The target is a TrbG/VirB9 family P-type conjugative transfer protein from Pseudomonadota.

Target sequence: LIIGYRIGARGRHAPAWTPERVFDDGSKTYIQFAPDLGTTEAPPLFVIGENKQAELVNYRVQGRYYVIDRLISVAELRLGSKKQEVVRIERQRDGRS

Starting nanobody, numbered sequentially along the chain: EVQLQASGGGLVQAGGSLRLSCAASGRTSSIKIMAWFRQAPGKEREFVTAILWSTGITSYTDSVKGRFTISRDNAKNTVYLEMNSLKPEDTAVYYCATLTKYRGNIFTDESSYDYWGQGTQVTVSS

A model of the two together, with the target as the first chain:
């Protein structure tokens, strides 16, 4: 069974900056954006704890990727001040065999 | 350019409390993250806590979790650090800092921060 990630916009429309995919290598998490996204401000990333509170997380920008030095269960990308666009990222803990 | 003024330090007994302030002025609309770092004598400056200016979302280093609380007052362009249950090992100069651009920086690394306050001394006696 493959561990995957669900990517979902929280609003009516997916933002143009929505990641193409999210994956991990067992140690690091990678968020892949479209190659042509280059002129827009990159959305900040947050992790969502089990109490549903957002926390800051360290990440690096490498080309069209965010690279995080840990695994993430639930995260959100949030961009905007007044009408914030939100994309939620959830690591699927599939137990199926 | 952003100017930061840290204040509120002092001498306190172990188990006591202090509240630090960091007032920002200048181009404060550029602020993304405000953070506190500290430097004990003979040691490197280390990350303590940070708050995202726009949302109030925070992070804390493990050694202060549950004892320190960062908060902000957007109207005054000021962040606060409430320090409770203070220990002698919290003795340090506390610096506030601001990060004004996201350029693949790590918010726990002092090199990510563009502007720094002068610091305020906190001394915790046994």

All structures and binding effects described here are computed predictions, and none has been measured.

## Mutant 1: N105R

Problem: What happens when the replacement N105R puts a long, positive side chain into the binder's CDR3?

Solution: Predicted binding is essentially unchanged, so the starting design remains the parent sequence. Binder N105 only grazes target Y59, while R105 forms a backbone-to-backbone hydrogen bond with it. That bond does not use the side chain, which suggests that arginine itself adds little.

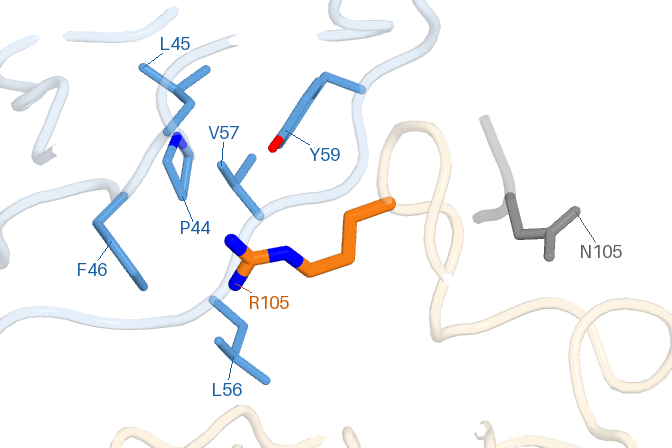
N105R near target L56, V57 and Y59, with the old binder overlaid on the new pose, the old side chain gray, the new one orange and target residues blue. Each close-up shows one of several predicted models, with close polar atoms joined by dashes; only those that persist from model to model count as bonds in the text.

## Mutant 2: F107L

Problem: How does the binder respond to F107L, which trades a CDR3 aromatic ring for a branched hydrocarbon?

Solution: Predicted binding is much weaker, and the parent sequence stays. Binder F107 lies against target L56, V57 and N58, with a backbone hydrogen bond to N58. The mutant cannot be placed reliably on the target. Leucine is also hydrophobic, so the ring's size and flat shape probably matter.

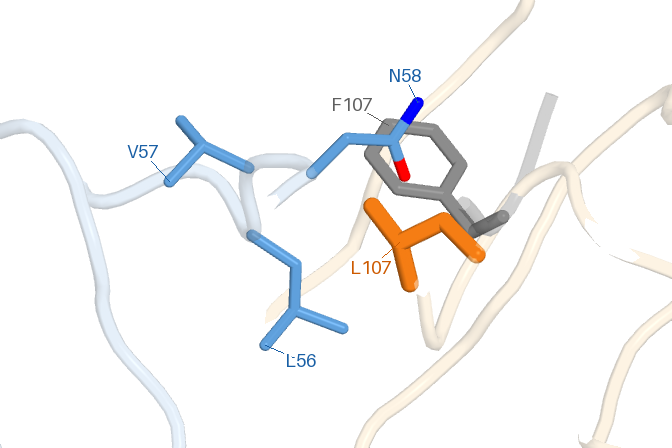
F107L beside target L56, V57 and N58.

## Mutant 3: L99F

Problem: What does L99F do at the base of the binder's CDR3?

Solution: It makes predicted binding stronger, and this mutant becomes the parent sequence. Neither leucine nor phenylalanine here touches the target consistently, although binder Y102 gains a hydrogen bond to target Y59. The larger ring may support the loop from within, but the contacts do not establish the cause.

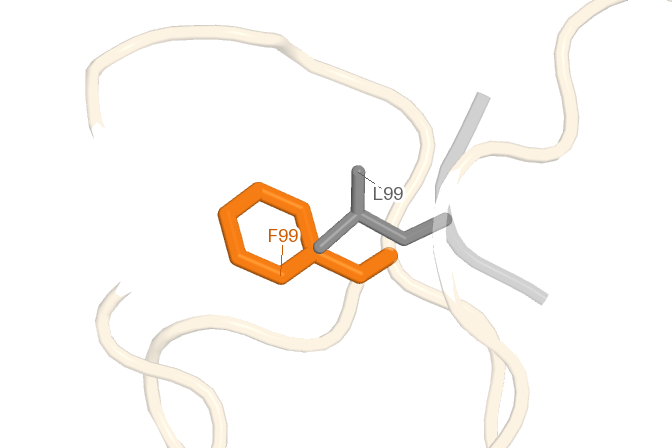
L99F, with no target residue near enough to be shown.

## Mutant 4: F107Y

Problem: What follows when F107Y adds a hydroxyl to this CDR3 ring?

Solution: Predicted binding is weaker, so F107 is kept. Binder Y107 preserves the contacts with target L56, V57 and N58 and adds a hydrogen bond to the L56 backbone. Meanwhile, binder Y102 loses its bond to target Y59. A hydroxyl must give up water to enter an interface, and the new bond may not repay that cost.

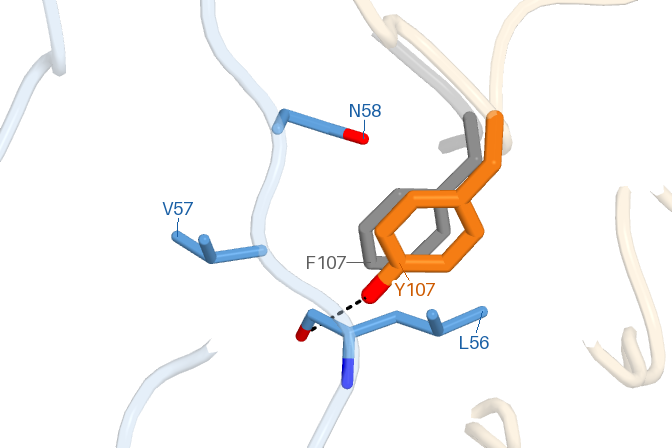
F107Y beside target L56, V57 and N58.

## Mutant 5: S59K

Problem: In the binder's CDR2, what is the effect of S59K?

Solution: The replacement leaves predicted binding far weaker and is dropped. The small binder S59 rests against target L56, whereas the lysine mutant has no dependable binding position. A long, charged side chain plausibly fits poorly so close to a leucine.

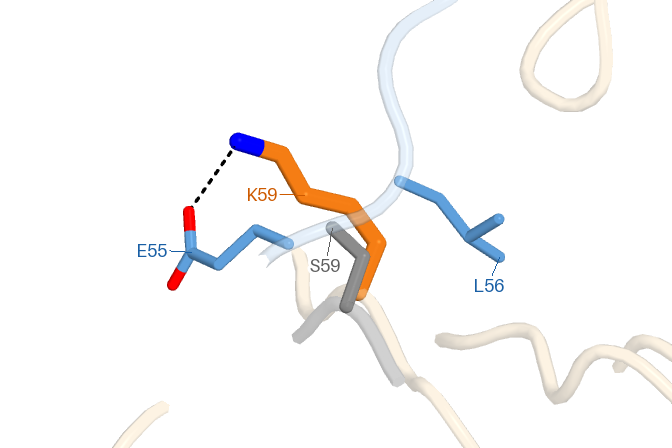
S59K near target E55 and L56.

## Mutant 6: F107W

Problem: How does the binder fare with the larger aromatic ring of F107W?

Solution: Predicted binding becomes much weaker, and the parent sequence is retained. The fit of binder F107 along target L56, V57 and N58 gives way to an uncertain complex. Tryptophan's fused rings may be too wide, so being aromatic appears insufficient.

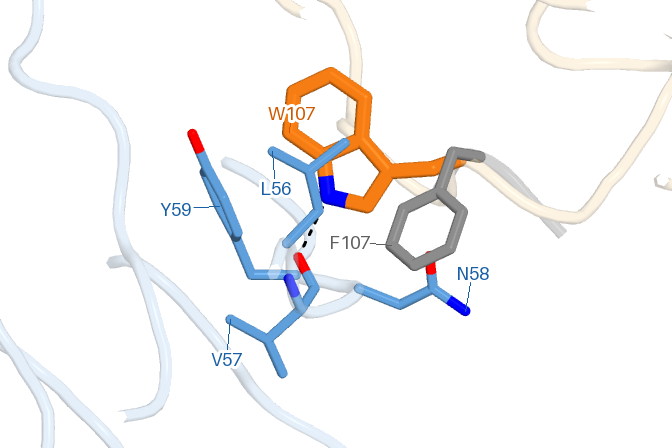
F107W with target L56, V57, N58 and Y59.

## Mutant 7: F107Q

Problem: What comes of F107Q, which puts a flexible amide at the same binder position?

Solution: This mutant shows far weaker predicted binding and is set aside. No trustworthy arrangement emerges for it. Glutamine could in principle hydrogen-bond with target N58, but it lacks the broad nonpolar face that binder F107 presents to target L56 and V57.

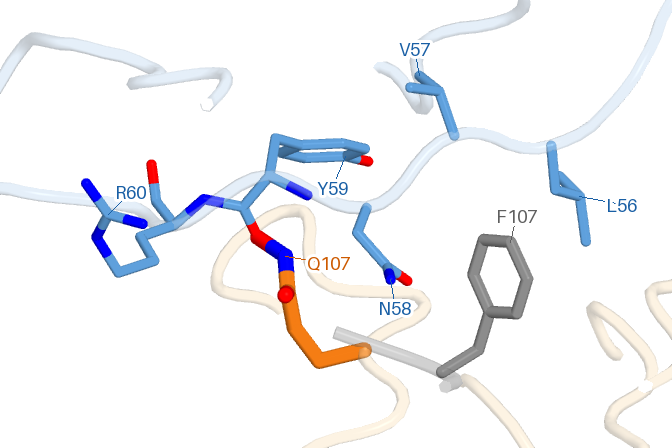
F107Q alongside target residues L56 through R60.

## Mutant 8: S59P

Problem: What does the compact, rigid proline of S59P do in CDR2?

Solution: Predicted binding is much weaker, so serine stays. Binder S59 touches target L56, but the mutant's placement is unresolved. Proline restricts the backbone and removes an amide hydrogen. It may therefore distort the segment where neighboring binder T58 hydrogen-bonds to the backbone of target L56.

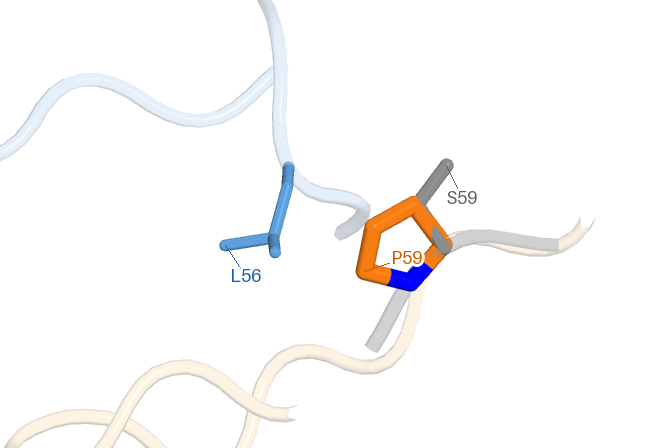
S59P near target L56, with the mutant overlaid on the parent's pose.

## Mutant 9: I57L

Problem: What happens when I57L exchanges a CDR2 side chain for its isomer?

Solution: Much weaker predicted binding results, and the parent sequence stands. Binder I57 nestles among target F46, A54, E55 and L56, while the leucine mutant finds no convincing fit. Both residues have the same size and are hydrophobic, but isoleucine branches nearer the backbone. This patch seems to select for shape.

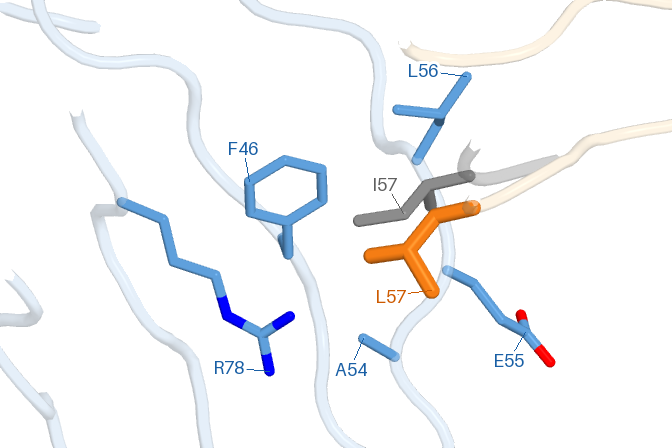
I57L among target F46, A54, E55, L56 and R78.

## Mutant 10: G104L

Problem: How does the design respond when G104L gives a CDR3 glycine a hydrophobic side chain?

Solution: Predicted binding stays about the same, and the replacement is not adopted. Binder G104 brushes target Y59 and V61, and L104 brushes only Y59. Elsewhere, binder R103 gains contact with target V61, while binder Y102 loses its hydrogen bond to target Y59. There appears to be room for leucine, but little for it to grip.

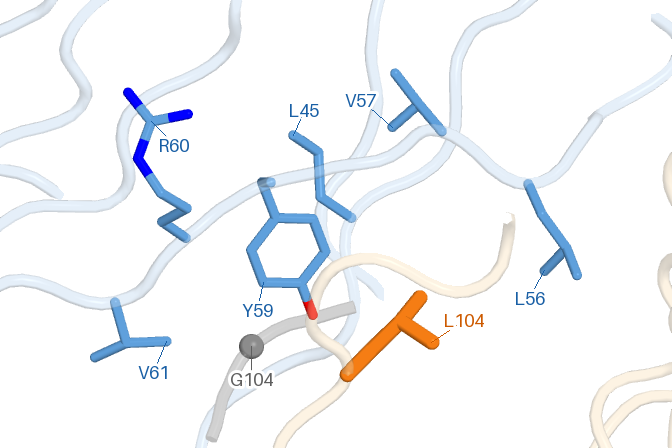
G104L near target Y59, R60 and V61.

## Mutant 11: N105S

Problem: What is the effect of shortening a polar CDR3 side chain with N105S?

Solution: There is little change in predicted binding, so N105 remains. In the current parent sequence, which carries L99F, binder N105 hydrogen-bonds to the backbone of target V57, rests against target Y59 and forms a backbone-to-backbone bond with it. Serine gives up only the V57 bond. As with arginine, the backbone seems to matter more than the side chain.

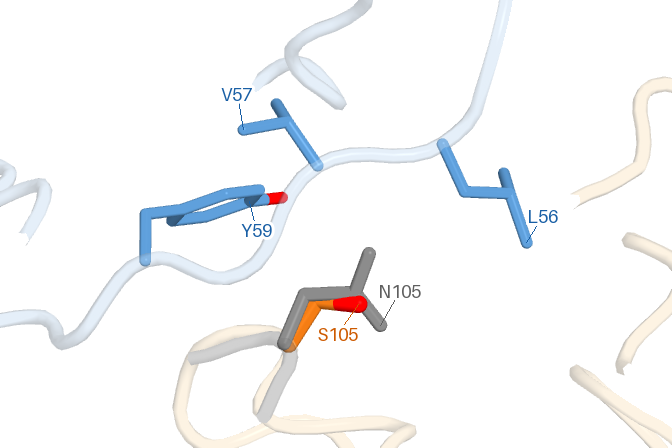
N105S near target L56, V57 and Y59.

## Mutant 12: I57H

Problem: What does I57H, which brings an imidazole ring into CDR2, do to the binder?

Solution: It makes predicted binding far weaker and is discarded. The contacts of binder I57 with target F46, A54, E55 and L56 have no reliable counterpart in the mutant. Histidine is flat and polar, and probably matches this largely nonpolar patch poorly in both shape and chemistry.

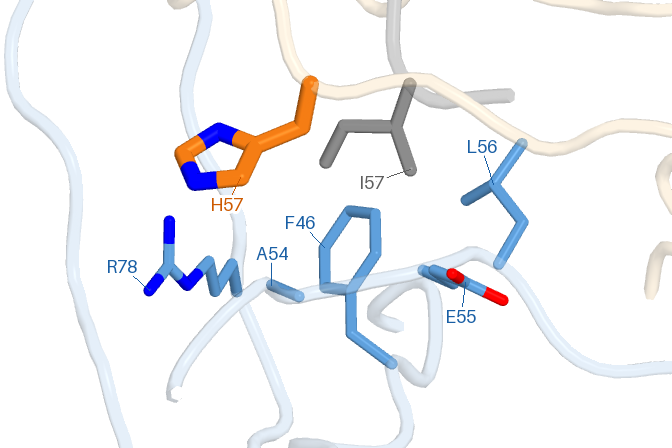
I57H among target F46, A54, E55, L56 and R78.

## Mutant 13: S59L

Problem: What follows from S59L, a hydrophobic replacement in CDR2?

Solution: Predicted binding is much weaker, and the parent sequence is unchanged. Leucine might seem a natural partner for target L56, which binder S59 touches, yet the mutant settles into no credible complex. Together with lysine and proline, this suggests a need for a small residue with an ordinary backbone, though serine's hydroxyl could also matter.

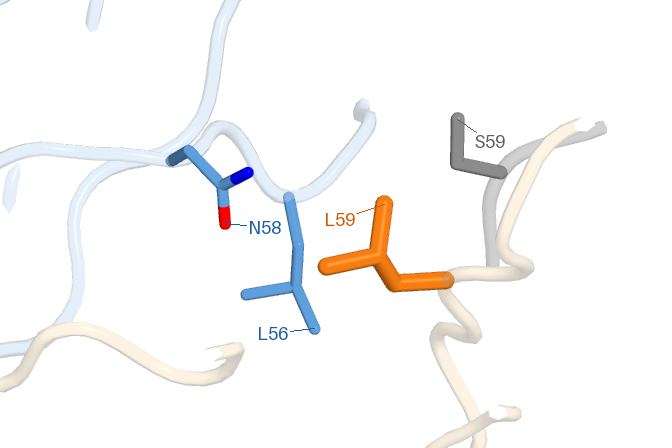
S59L near target L56 and N58.

## Mutant 14: G104N

Problem: How does the binder fare when G104N puts a short amide in place of the CDR3 glycine?

Solution: Predicted binding is stronger, and G104N joins L99F in the parent sequence. Where glycine only skims target Y59 and V61, binder N104 leans against target R60 and hydrogen-bonds to the backbone of V61. A polar group appears to suit this target strand in a way leucine does not. Binder Y102 loses its bond to target Y59, so that bond looks dispensable.

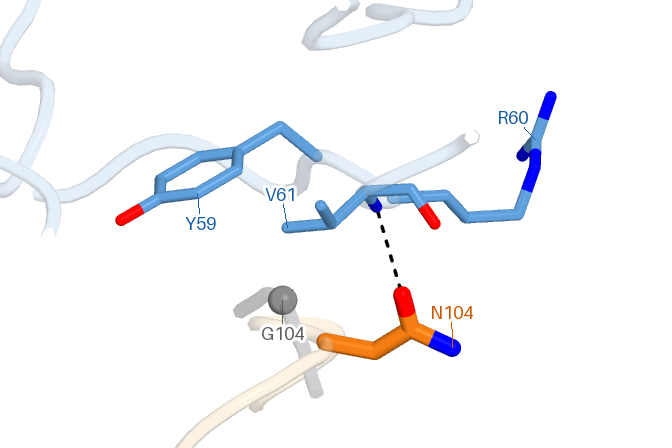
G104N beside target Y59, R60 and V61.

## Mutant 15: F107Y

Problem: What does F107Y do in a parent sequence that now carries N104?

Solution: Predicted binding is again weaker, and phenylalanine stays. Binder Y107 keeps the contacts with target L56, V57 and N58 and adds the bond to the L56 backbone. This time no contact is lost elsewhere, which points to the hydroxyl itself as the burden. An extra hydrogen bond need not be a net gain.

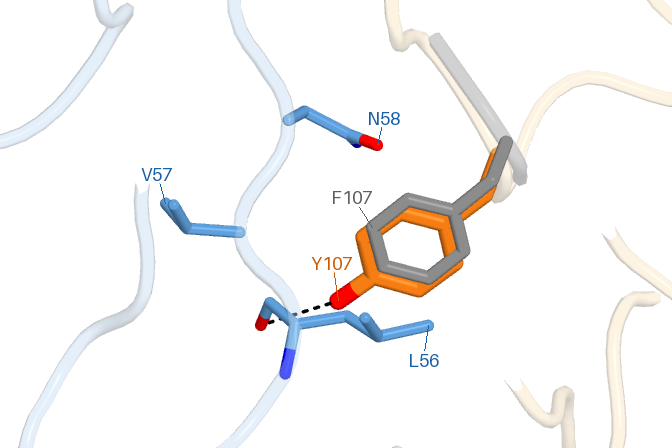
F107Y in the N104 background, beside target L56, V57 and N58.

## Mutant 16: Y102K

Problem: What happens when Y102K trades a CDR3 aromatic side chain for a flexible, positive one?

Solution: The mutant has stronger predicted binding and becomes the parent sequence. Binder Y102 lies against target E41, but K102 makes no lasting contact, so a salt bridge cannot be claimed. Binder R103 gains contact with target V61, perhaps because the loop settles differently. That contact also appears with G104L without benefit, so the improvement is not fully explained.

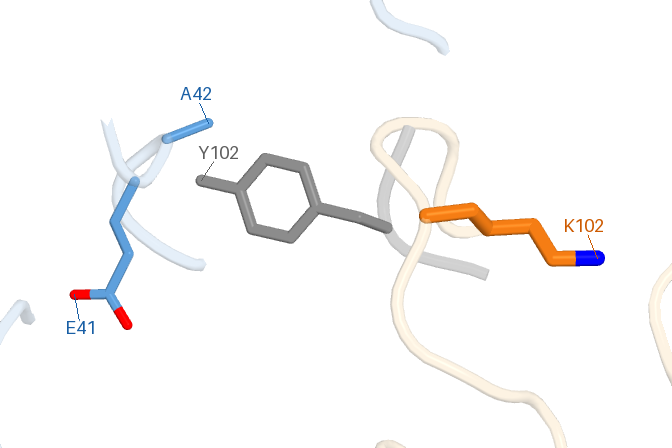
Y102K near target E41 and A42.

## Mutant 17: N104G

Problem: With K102 in place, what is the effect of restoring glycine through N104G?

Solution: Predicted binding is weaker, so N104 is kept. The binder loses this residue's contact with target R60 and its hydrogen bond to the V61 backbone, leaving only glancing contact with target Y59 and V61. The reversal supports a contribution from asparagine with either tyrosine or lysine at binder position 102.

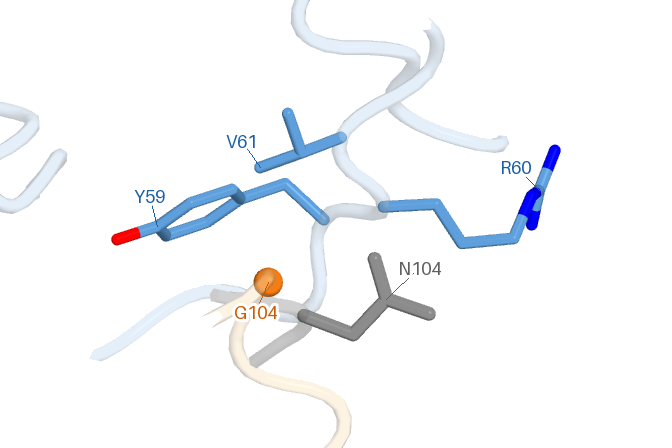
N104G beside target Y59, R60 and V61.

## Mutant 18: T58S

Problem: What does removing a methyl group from CDR2 with T58S do?

Solution: Predicted binding is about the same, and the parent sequence keeps threonine. Binder T58 and S58 both form a backbone-to-backbone hydrogen bond with target L56. The methyl takes no part in that bond, which probably explains the tolerance.

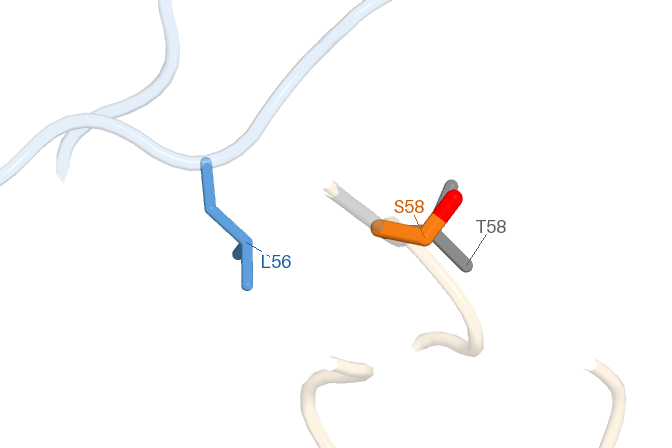
T58S beside target L56.

## What the target wants

The best design carries L99F, Y102K and G104N. Its predicted binding is much stronger than that of the starting nanobody, and its interface is modelled with confidence.

Final sequence: EVQLQASGGGLVQAGGSLRLSCAASGRTSSIKIMAWFRQAPGKEREFVTAILWSTGITSYTDSVKGRFTISRDNAKNTVYLEMNSLKPEDTAVYYCATFTKKRNNIFTDESSYDYWGQGTQVTVSS

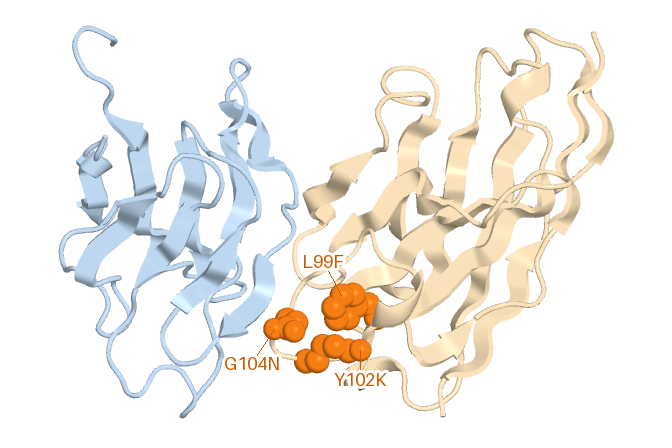
The final complex, with the target pale blue, the binder pale orange and the side chains that differ from the start shown as orange spheres.

The predictions favor a binder that follows the target from A54 to V61 and covers nearby F46, combining closely fitted side chains with backbone hydrogen bonds.

In the binder's CDR2, they favor isoleucine at 57 against target F46, A54, E55 and L56, and a small serine at 59 against target L56. Binder L52 also touches target F46 and L56, though it is untested. In CDR3, they favor the plain phenylalanine ring at 107 along target L56, V57 and N58, and a short amide at 104 that reaches the backbone of target V61. Binder R103, I106 and T108, also untested, add contacts from target N58 to V61.

Binder positions 58 and 105 bond through their backbones and tolerate the replacements tried. Phenylalanine at 99 and lysine at 102 are favored too, apparently for indirect reasons.

The predictions argue against leucine or histidine at binder position 57, lysine, leucine or proline at 59, and leucine, glutamine, tryptophan or tyrosine at 107. At these positions, even a chemically similar replacement can cost a good deal of predicted binding.